# Swapping side chains on a minibinder for acylphosphatase

The target is an acylphosphatase from Tephritidae, a family of fruit flies. The starting binder is a helical minibinder of 83 residues.

Target sequence: MSVELPKPRVKKVELYACEFEISARVPRELFNQFLENEINELGIRGWAQEIDDGCIKGRLEGEISKMDKLKAVLRNSPQFGSKIIGTVFGELRKIQKYTGIKFEIIC

Starting binder: PSQRVKDIMTELFVAFFEDPGGMLESLKEVMKKYGVSKKEMKKIIKEQRKEDEEILKLGFSKSYKKMNKDFFNLLDKVIEEVN

Folding the sequences together gives this model.
């Protein structure tokens, strides 16, 4: 056991976290299901909770490229169109690892 | 699409999500609410399906793409039953 084999080069994934807030005029259960499904499909983790009627706030953890894709999904979603009236993404901060295993909306 | 068409499609999609089994009745209610004929509604459904298919190329989830497809397939089925 004197020498370890060299490991193949592994692409390092840089992870970031930010707070976020979304305002939407869509029935709560429908929008929550949509948001959970889309965020989890992208591999973004975190949590959110409703803070006002139609306003959801929380935290996202993931790759910048995936967060950019989420922004595009929210901007272009069919049937929700102009019903997503605002999105705010806070300052990105680099993190070393995920703090959870998925994204979920906490009731 | 016009705001009227957007409102129509949003109301139909919400109805589909909440009670797909009642979709024929929901469609009739929306058509009555917005004063939309069967001919006009069929045109709206056809045009909106095409627009959604282009948007969905932007990489939406498999779940959302399936829901969108099922929604339009059900609309195509039930619109034929409207007098």
């Amino acid at each position: 056991m004197s020498v370890e084999l060299p490991k193949p080069r592994v692409k390092k994934v840089e992870l970031y976290a930010c707070e976020f807030e979304i305002s939407a005029r869509v029935p709560r259960e429908l929008f929550n299901q949509f948001l959970e499904n889309e965020i989890n499909e992208l591999g973004i983790r975190g949590w959110a909770q409703e803070i006002d009627d139609g306003c959801i706030k929380g935290r996202l953890e993931g790759e910048i490229s995936k967060m950019d894709k989420l922004k595009a999904v929210l901007r272009n979603s069919p049937q929700f169109g102009s019903k997503i009236i605002g999105t705010v993404f806070g300052e990105l901060r680099k993190i070393q690892k995920y703090t959870g295993i998925k994204f979920e909306i906490i009731c | 699409p016009s705001q009227r068409v957007k409102d129509i499609m949003t109301e139909l999609f919400v109805a589909f999500f909440e009670d797909p089994g009642g979709m024929l009745e929901s469609l009739k209610e929306v058509m009555k609410k917005y004063g939309v004929s069967k001919k006009e509604m069929k045109k709206i459904i056809k045009e909106q399906r095409k627009e959604d298919e282009e948007i969905l190329k932007l990489g939406f989830s498999k779940s959302y793409k399936k829901m969108n497809k099922d929604f339009f397939n059900l609309l195509d089925k039930v619109i034929e039953e409207v007098n």

The site spans helices and loops of the target. One loop presents V26 and P27, the following helix carries L30, Q33, F34, N37 and E38, and another loop runs from S77 to F80, shortly before K83. The binder faces this surface with helices 1, 3 and 4 and the loop joining the last two. All structures and changes in binding here come from computation, not experiment.

## D7W

The swap D7W, in the binder's helix 1, is predicted to impair binding. Aspartate forms a salt bridge with target K83, which a neutral tryptophan cannot do. Losing that charge pair is a plausible cause, though the new complex cannot be modelled reliably. The starting design stays.

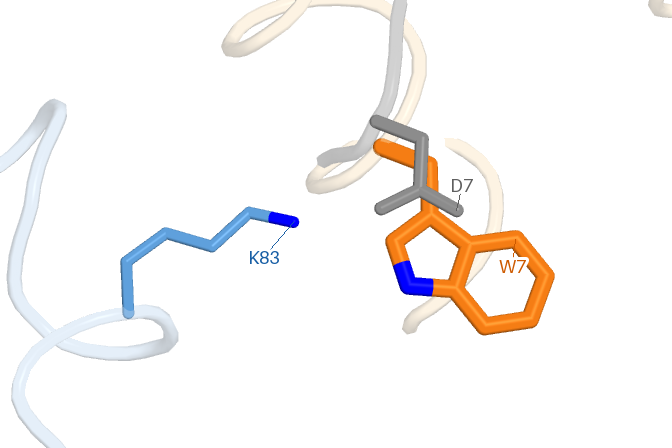
D7W beside target K83, with the old side chain in gray, the new one in orange and the target's residues in blue. These views use one predicted model apiece and draw its polar contacts as dashes; the description keeps to bonds found in a majority of the models.

## E18Y

With E18Y, further along helix 1, the modelled interaction gets stronger. Glutamate only grazes target P27, whereas tyrosine rests against it. Aromatic rings pair well with proline rings, which probably accounts for the gain. This becomes the best design so far.

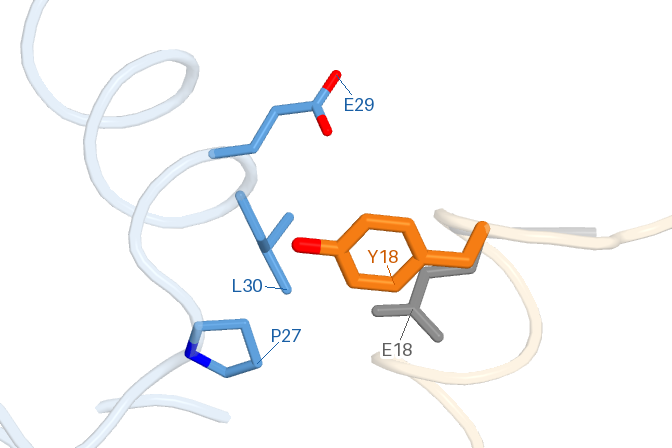
E18Y with target P27, E29 and L30.

## S61T

S61T, in the binder's loop, is predicted to be very harmful. Serine hydrogen-bonds to target E38 through both backbone and side chain, and lies against target E41. Threonine keeps the hydroxyl, but its extra methyl group may crowd this arrangement. No dependable structure emerges to check that idea, and serine stays.

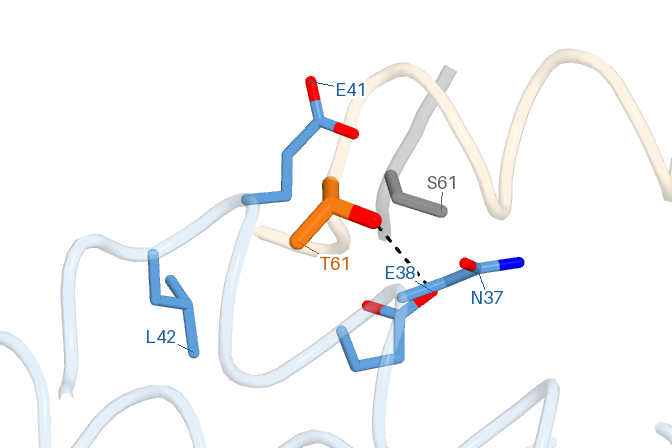
S61T among target N37, E38, E41 and L42.

## F13Y

Adding a hydroxyl in helix 1 through F13Y is predicted to destabilize the complex. Both rings touch target L30, Q79 and F80, so the contacts alone do not explain the loss. Perhaps the polar group is costly to bury beside leucine and phenylalanine. The swap is dropped.

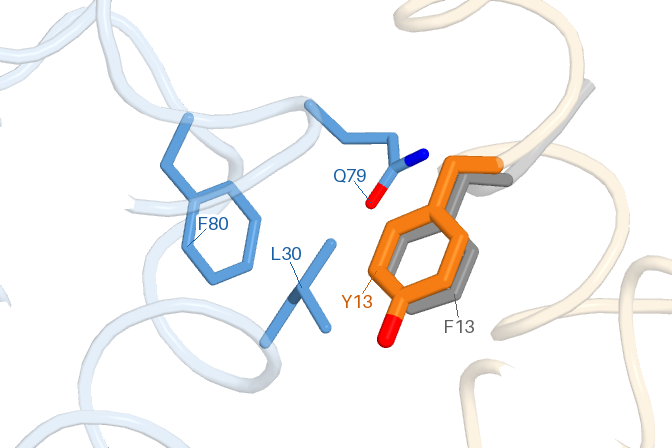
F13Y with target L30, Q79 and F80.

## D52F/F60N

The design with D52F/F60N is far inferior by the score and is set aside. In helix 3, D52 touches target P78 and hydrogen-bonds to target Q79, while F60 in the binder's loop covers target V73, S77 and P78. The pair removes both a hydrogen-bonding group and the loop's large nonpolar ring. The resulting placement is uncertain, and either swap could be responsible.

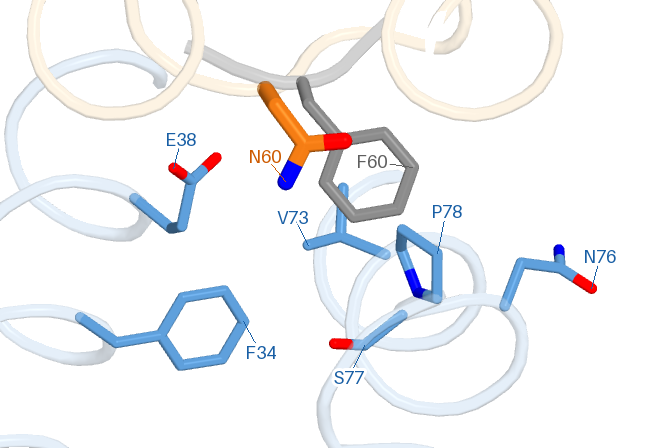
F60N with target F34, E38, V73 and P78.

## D52N/S63A

Together, D52N/S63A are predicted to improve binding. N52 still touches target P78 but gives up the hydrogen bond to target Q79. In helix 4, alanine replaces serine's hydrogen bond to target N37 with simple packing. Meanwhile, binder Y64 shifts a hydrogen bond from the backbone of target P78 to that of Q79.

Polar groups must shed water to enter an interface, so the lost bonds may have been worth little. Neither swap can take sole credit, and both join E18Y in the best design so far.

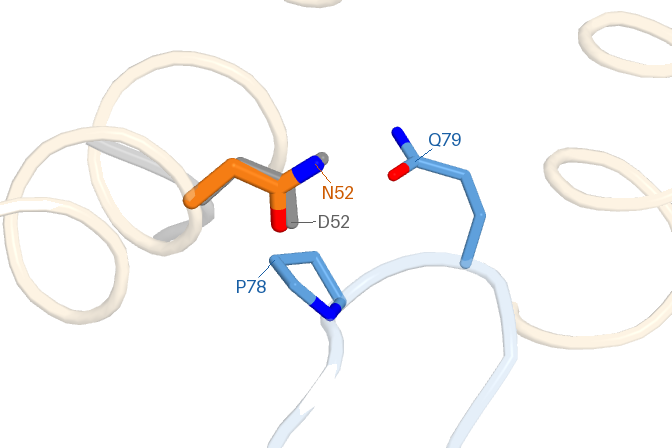
D52N beside target P78 and Q79.

## N52D/F60S

With N52D/F60S, the modelled interaction gets much weaker. One swap restores the aspartate near target P78, and the other removes the ring lying across target V73, N76, S77 and P78. Lost packing is a reasonable suspect, but the swaps are not separated and the model cannot settle on how the binder sits. Neither is kept.

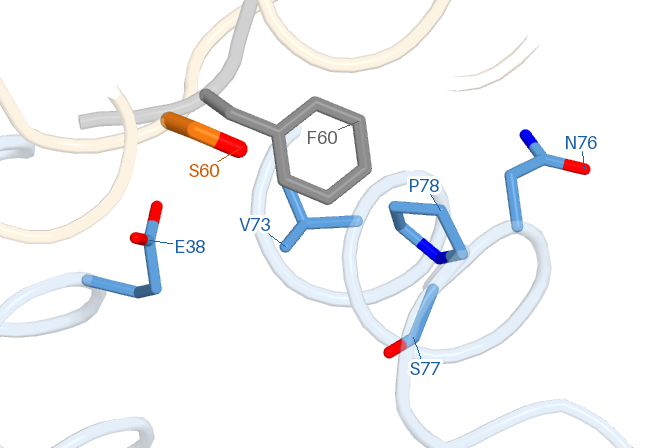
F60S with target E38, V73, N76, S77 and P78.

## Y18N

Y18N is predicted to be harmful. Tyrosine leans on target P27, while the shorter, polar asparagine finds no lasting partner. As with the original glutamate, a side chain without a ring seems to leave the proline poorly covered. Y18 stays.

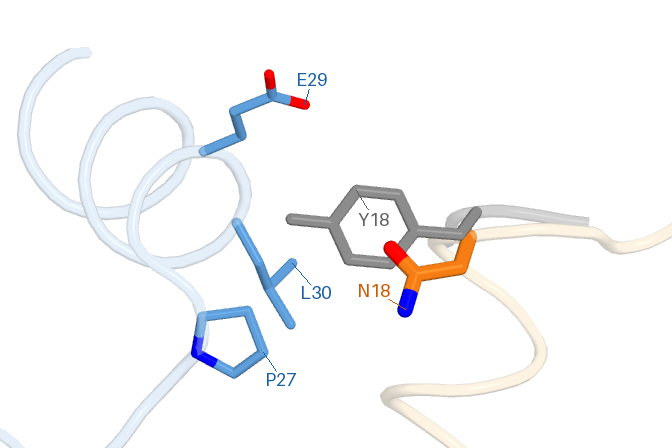
Y18N near target P27, E29 and L30.

## T10F

T10F, in helix 1, is predicted to stabilize the complex greatly. Threonine hydrogen-bonds to the backbone of target Q79 and touches target K83. Phenylalanine forfeits the bond, keeps the lysine contact and reaches target V26. Elsewhere, binder Y64 gains contact with target E38.

Burying a ring against valine and the hydrocarbon stem of lysine apparently outweighs the hydrogen bond. The best design so far now carries T10F/E18Y/D52N/S63A.

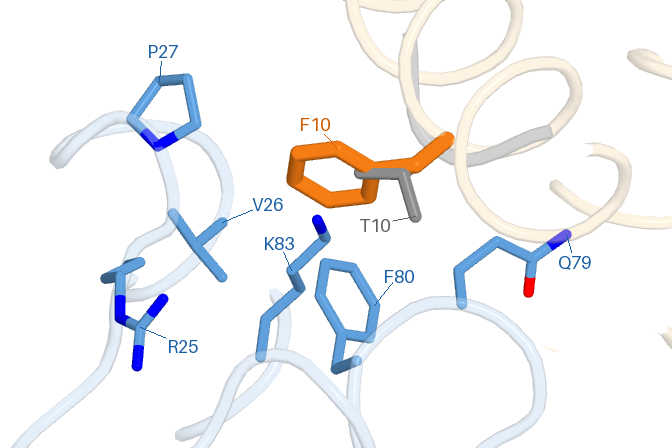
T10F with target V26, Q79, F80 and K83.

## F60S/F71S

The pair F60S/F71S is predicted to impair binding and is discarded. S60 hydrogen-bonds to target E38 instead of covering the patch around target V73 and P78. Binder F71 only brushes target Q79, and S71 makes no consistent contact. Binder Y64 also loses its contacts with target E38, S77 and P78. These changes point toward position 60, although removing F71 could also disturb the binder's own fold.

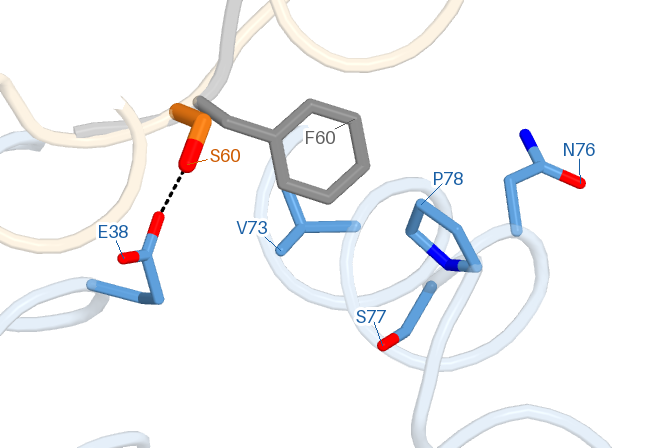
F60S, from F60S/F71S, with target E38, V73 and P78.

## N52D/F60S with F10 present

Applied to the design that now contains F10, N52D/F60S is predicted to be harmful. D52 regains its hydrogen bond to target Q79, and S60 forms one to target E38. However, the ring's packing is gone, and binder Y64 again parts from target E38, S77 and P78. The new bonds do not appear to compensate, and the pair is dropped. The penalty is smaller than before, perhaps because F10 helps hold the binder in place.

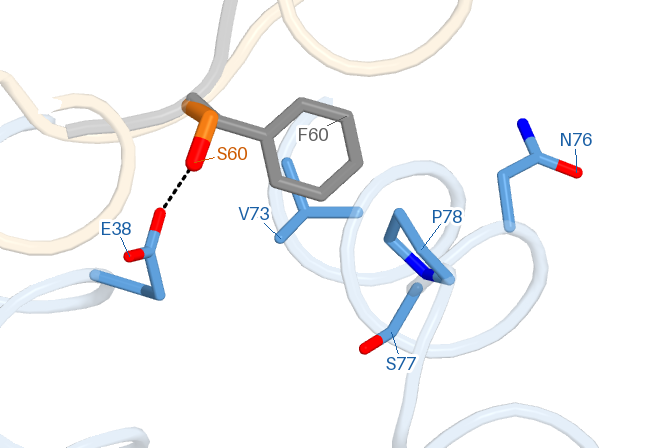
F60S, from N52D/F60S, with target E38, S77 and P78.

## F17W

Enlarging a helix 1 ring through F17W gives a design that is inferior by the score. Tryptophan keeps phenylalanine's contacts with target E29, L30 and Q33, and adds a hydrogen bond to that glutamine. Nothing in these contacts explains the decline, a reminder that an added bond does not guarantee a better prediction. F17 is retained.

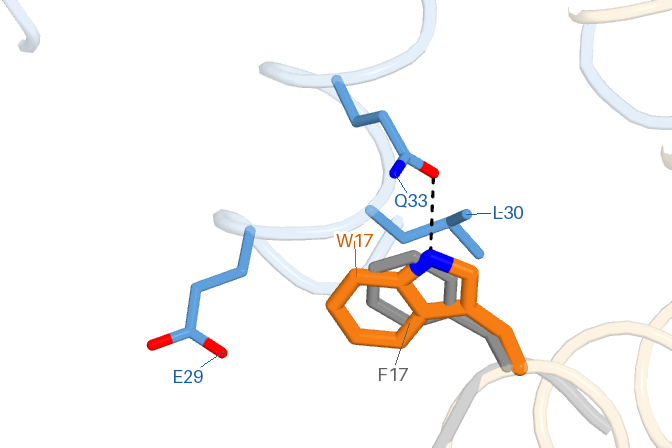
F17W against target E29, L30 and Q33.

## F13N

F13N is predicted to destabilize the complex severely. Asparagine hydrogen-bonds to target Q79 but no longer reaches target L30 or F80. The effect spreads to helix 4, where binder Y64 loses contact with target E38 and F80, and binder N68 loses its hydrogen bond to target Q79. A polar amide probably suits this greasy spot poorly and may compete for the glutamine. The swap is rejected.

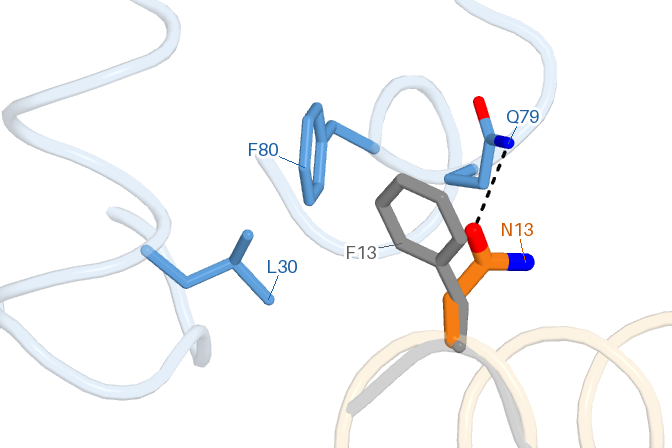
F13N with target L30, Q79 and F80.

## Y64S

Y64S, in helix 4, is predicted to be harmless, leaving binding about the same. Tyrosine nestles against target F34, E38, P78 and F80 and hydrogen-bonds to target S77 and Q79. Serine offers only a hydrogen bond to target E38, while binder F10 picks up contact with target F80. These gains may offset the loss, but the contacts do not really explain such tolerance. With no advantage to the swap, Y64 stays.

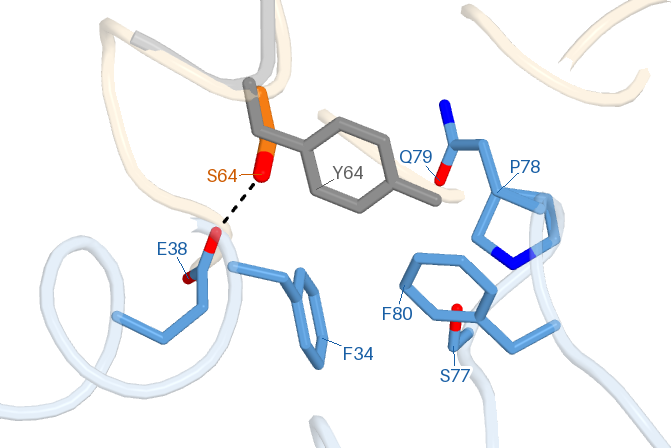
Y64S among target F34, E38 and S77 through F80.

## Y18F/F60S

With Y18F/F60S, the modelled interaction gets weaker. F18 keeps the contact with target P27 and adds target E29. S60 once more trades broad packing for a hydrogen bond to target E38, and binder Y64 loses part of its footprint. The resemblance to earlier F60S designs suggests that position 60 is the cause, leaving the effect of Y18F alone unknown. Neither swap goes forward.

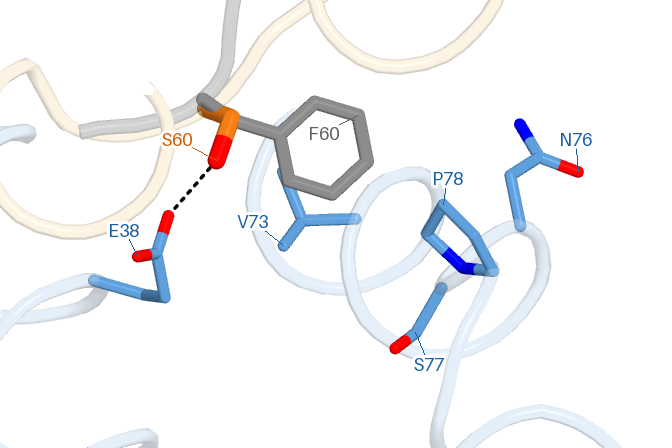
F60S, from Y18F/F60S, with target E38, V73 and P78.

## F10Y/F60A

F10Y/F60A is predicted to impair binding sharply. Y10 still touches target K83, but exchanges contact with target V26 for a hydrogen bond to the backbone of target R25. A60 merely skims target E38, leaving the phenylalanine's patch behind. The salt bridge between binder D7 and target K83 also disappears. Losing nonpolar contact in two places may explain the size of the drop, and both phenylalanines stay.

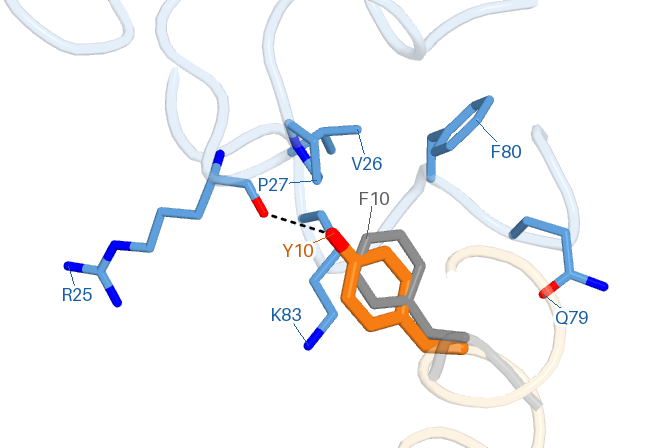
F10Y with target R25, V26 and K83.

## F10E/F60M

The design carrying F10E/F60M is far inferior by the score. Glutamate puts a charge where a ring met target V26 and K83, and methionine puts a flexible chain where a flat ring met target V73 and P78. Either might fit poorly, but the modelled arrangement is too uncertain to tell. The best design so far is unchanged.

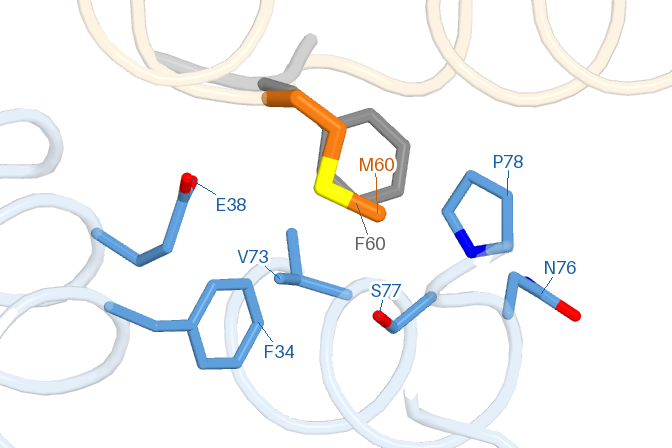
F60M with target F34, V73, S77 and P78.

## F13V

F13V is predicted to leave binding essentially unchanged. Valine touches target Q79 but, like asparagine, falls short of target L30 and F80. Since tyrosine keeps those contacts and fares worse, a fully nonpolar side chain seems to matter more here than size or reach. F13 remains, as valine brings no gain.

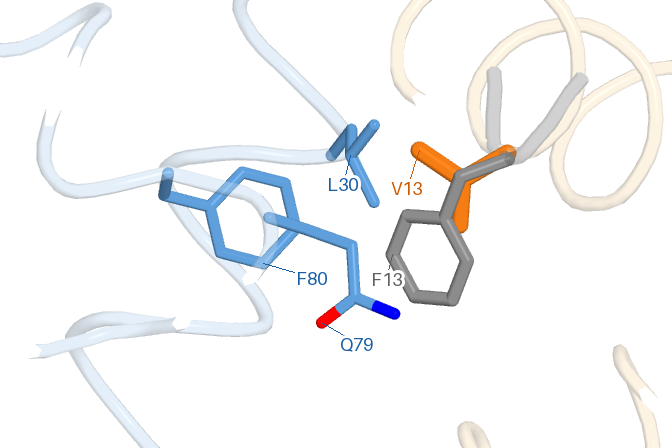
F13V beside target L30, Q79 and F80.

## A63R

A63R, in helix 4, is predicted to be harmful. Both side chains touch target N37, but the surroundings shift. Binder Y64 loses its contact with target E38 and its bond to the backbone of target Q79, while binder F10, I55 and F60 gain contacts. The long, charged arginine may unsettle this region, though these mixed changes give no clear cause. Alanine is kept.

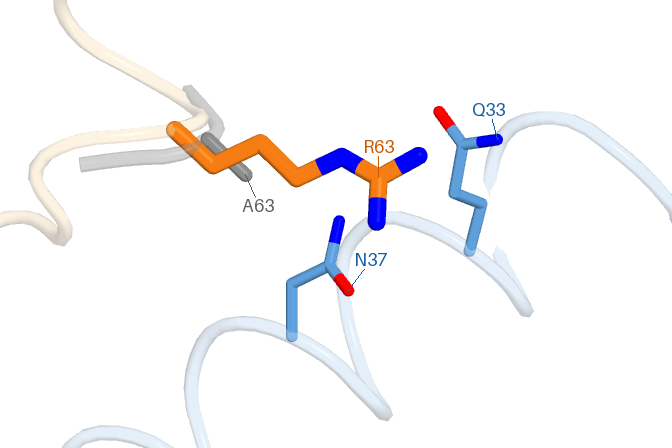
A63R with target Q33 and N37.

## T10F/E18Y/D52N/S63A

The best design overall carries T10F/E18Y/D52N/S63A and is predicted to bind far better than the starting design.

Final binder: PSQRVKDIMFELFVAFFYDPGGMLESLKEVMKKYGVSKKEMKKIIKEQRKENEEILKLGFSKAYKKMNKDFFNLLDKVIEEVN

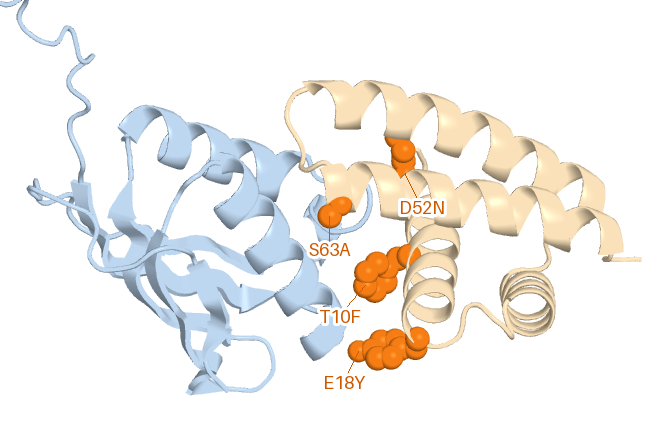
The final complex, with the target in pale blue, the binder in pale orange and the side chains that differ from the start as orange spheres.

## What this target wants from a binder

The predictions favor aromatic rings on helix 1 facing the target's nonpolar loop residues: phenylalanine at binder position 10 against target V26 and K83, and tyrosine at 18 against target P27. They also favor keeping binder F60 over target V73 and P78. Every design that replaces it fares worse, although each carries a second swap.

Two polar residues appear worth preserving: binder D7, paired with target K83, and binder S61, bonded to target E38. Binder position 13 prefers a nonpolar side chain, either phenylalanine or valine, and N52 with A63 is favored as a pair. Binder Y64 touches much of the site, yet serine serves about as well.

The predictions argue against polar groups at binder position 13, threonine at 61, tryptophan at 7 or 17, and arginine at 63. On this surface, giving up nonpolar packing for a new hydrogen bond is at best neutral in the models, and usually costly.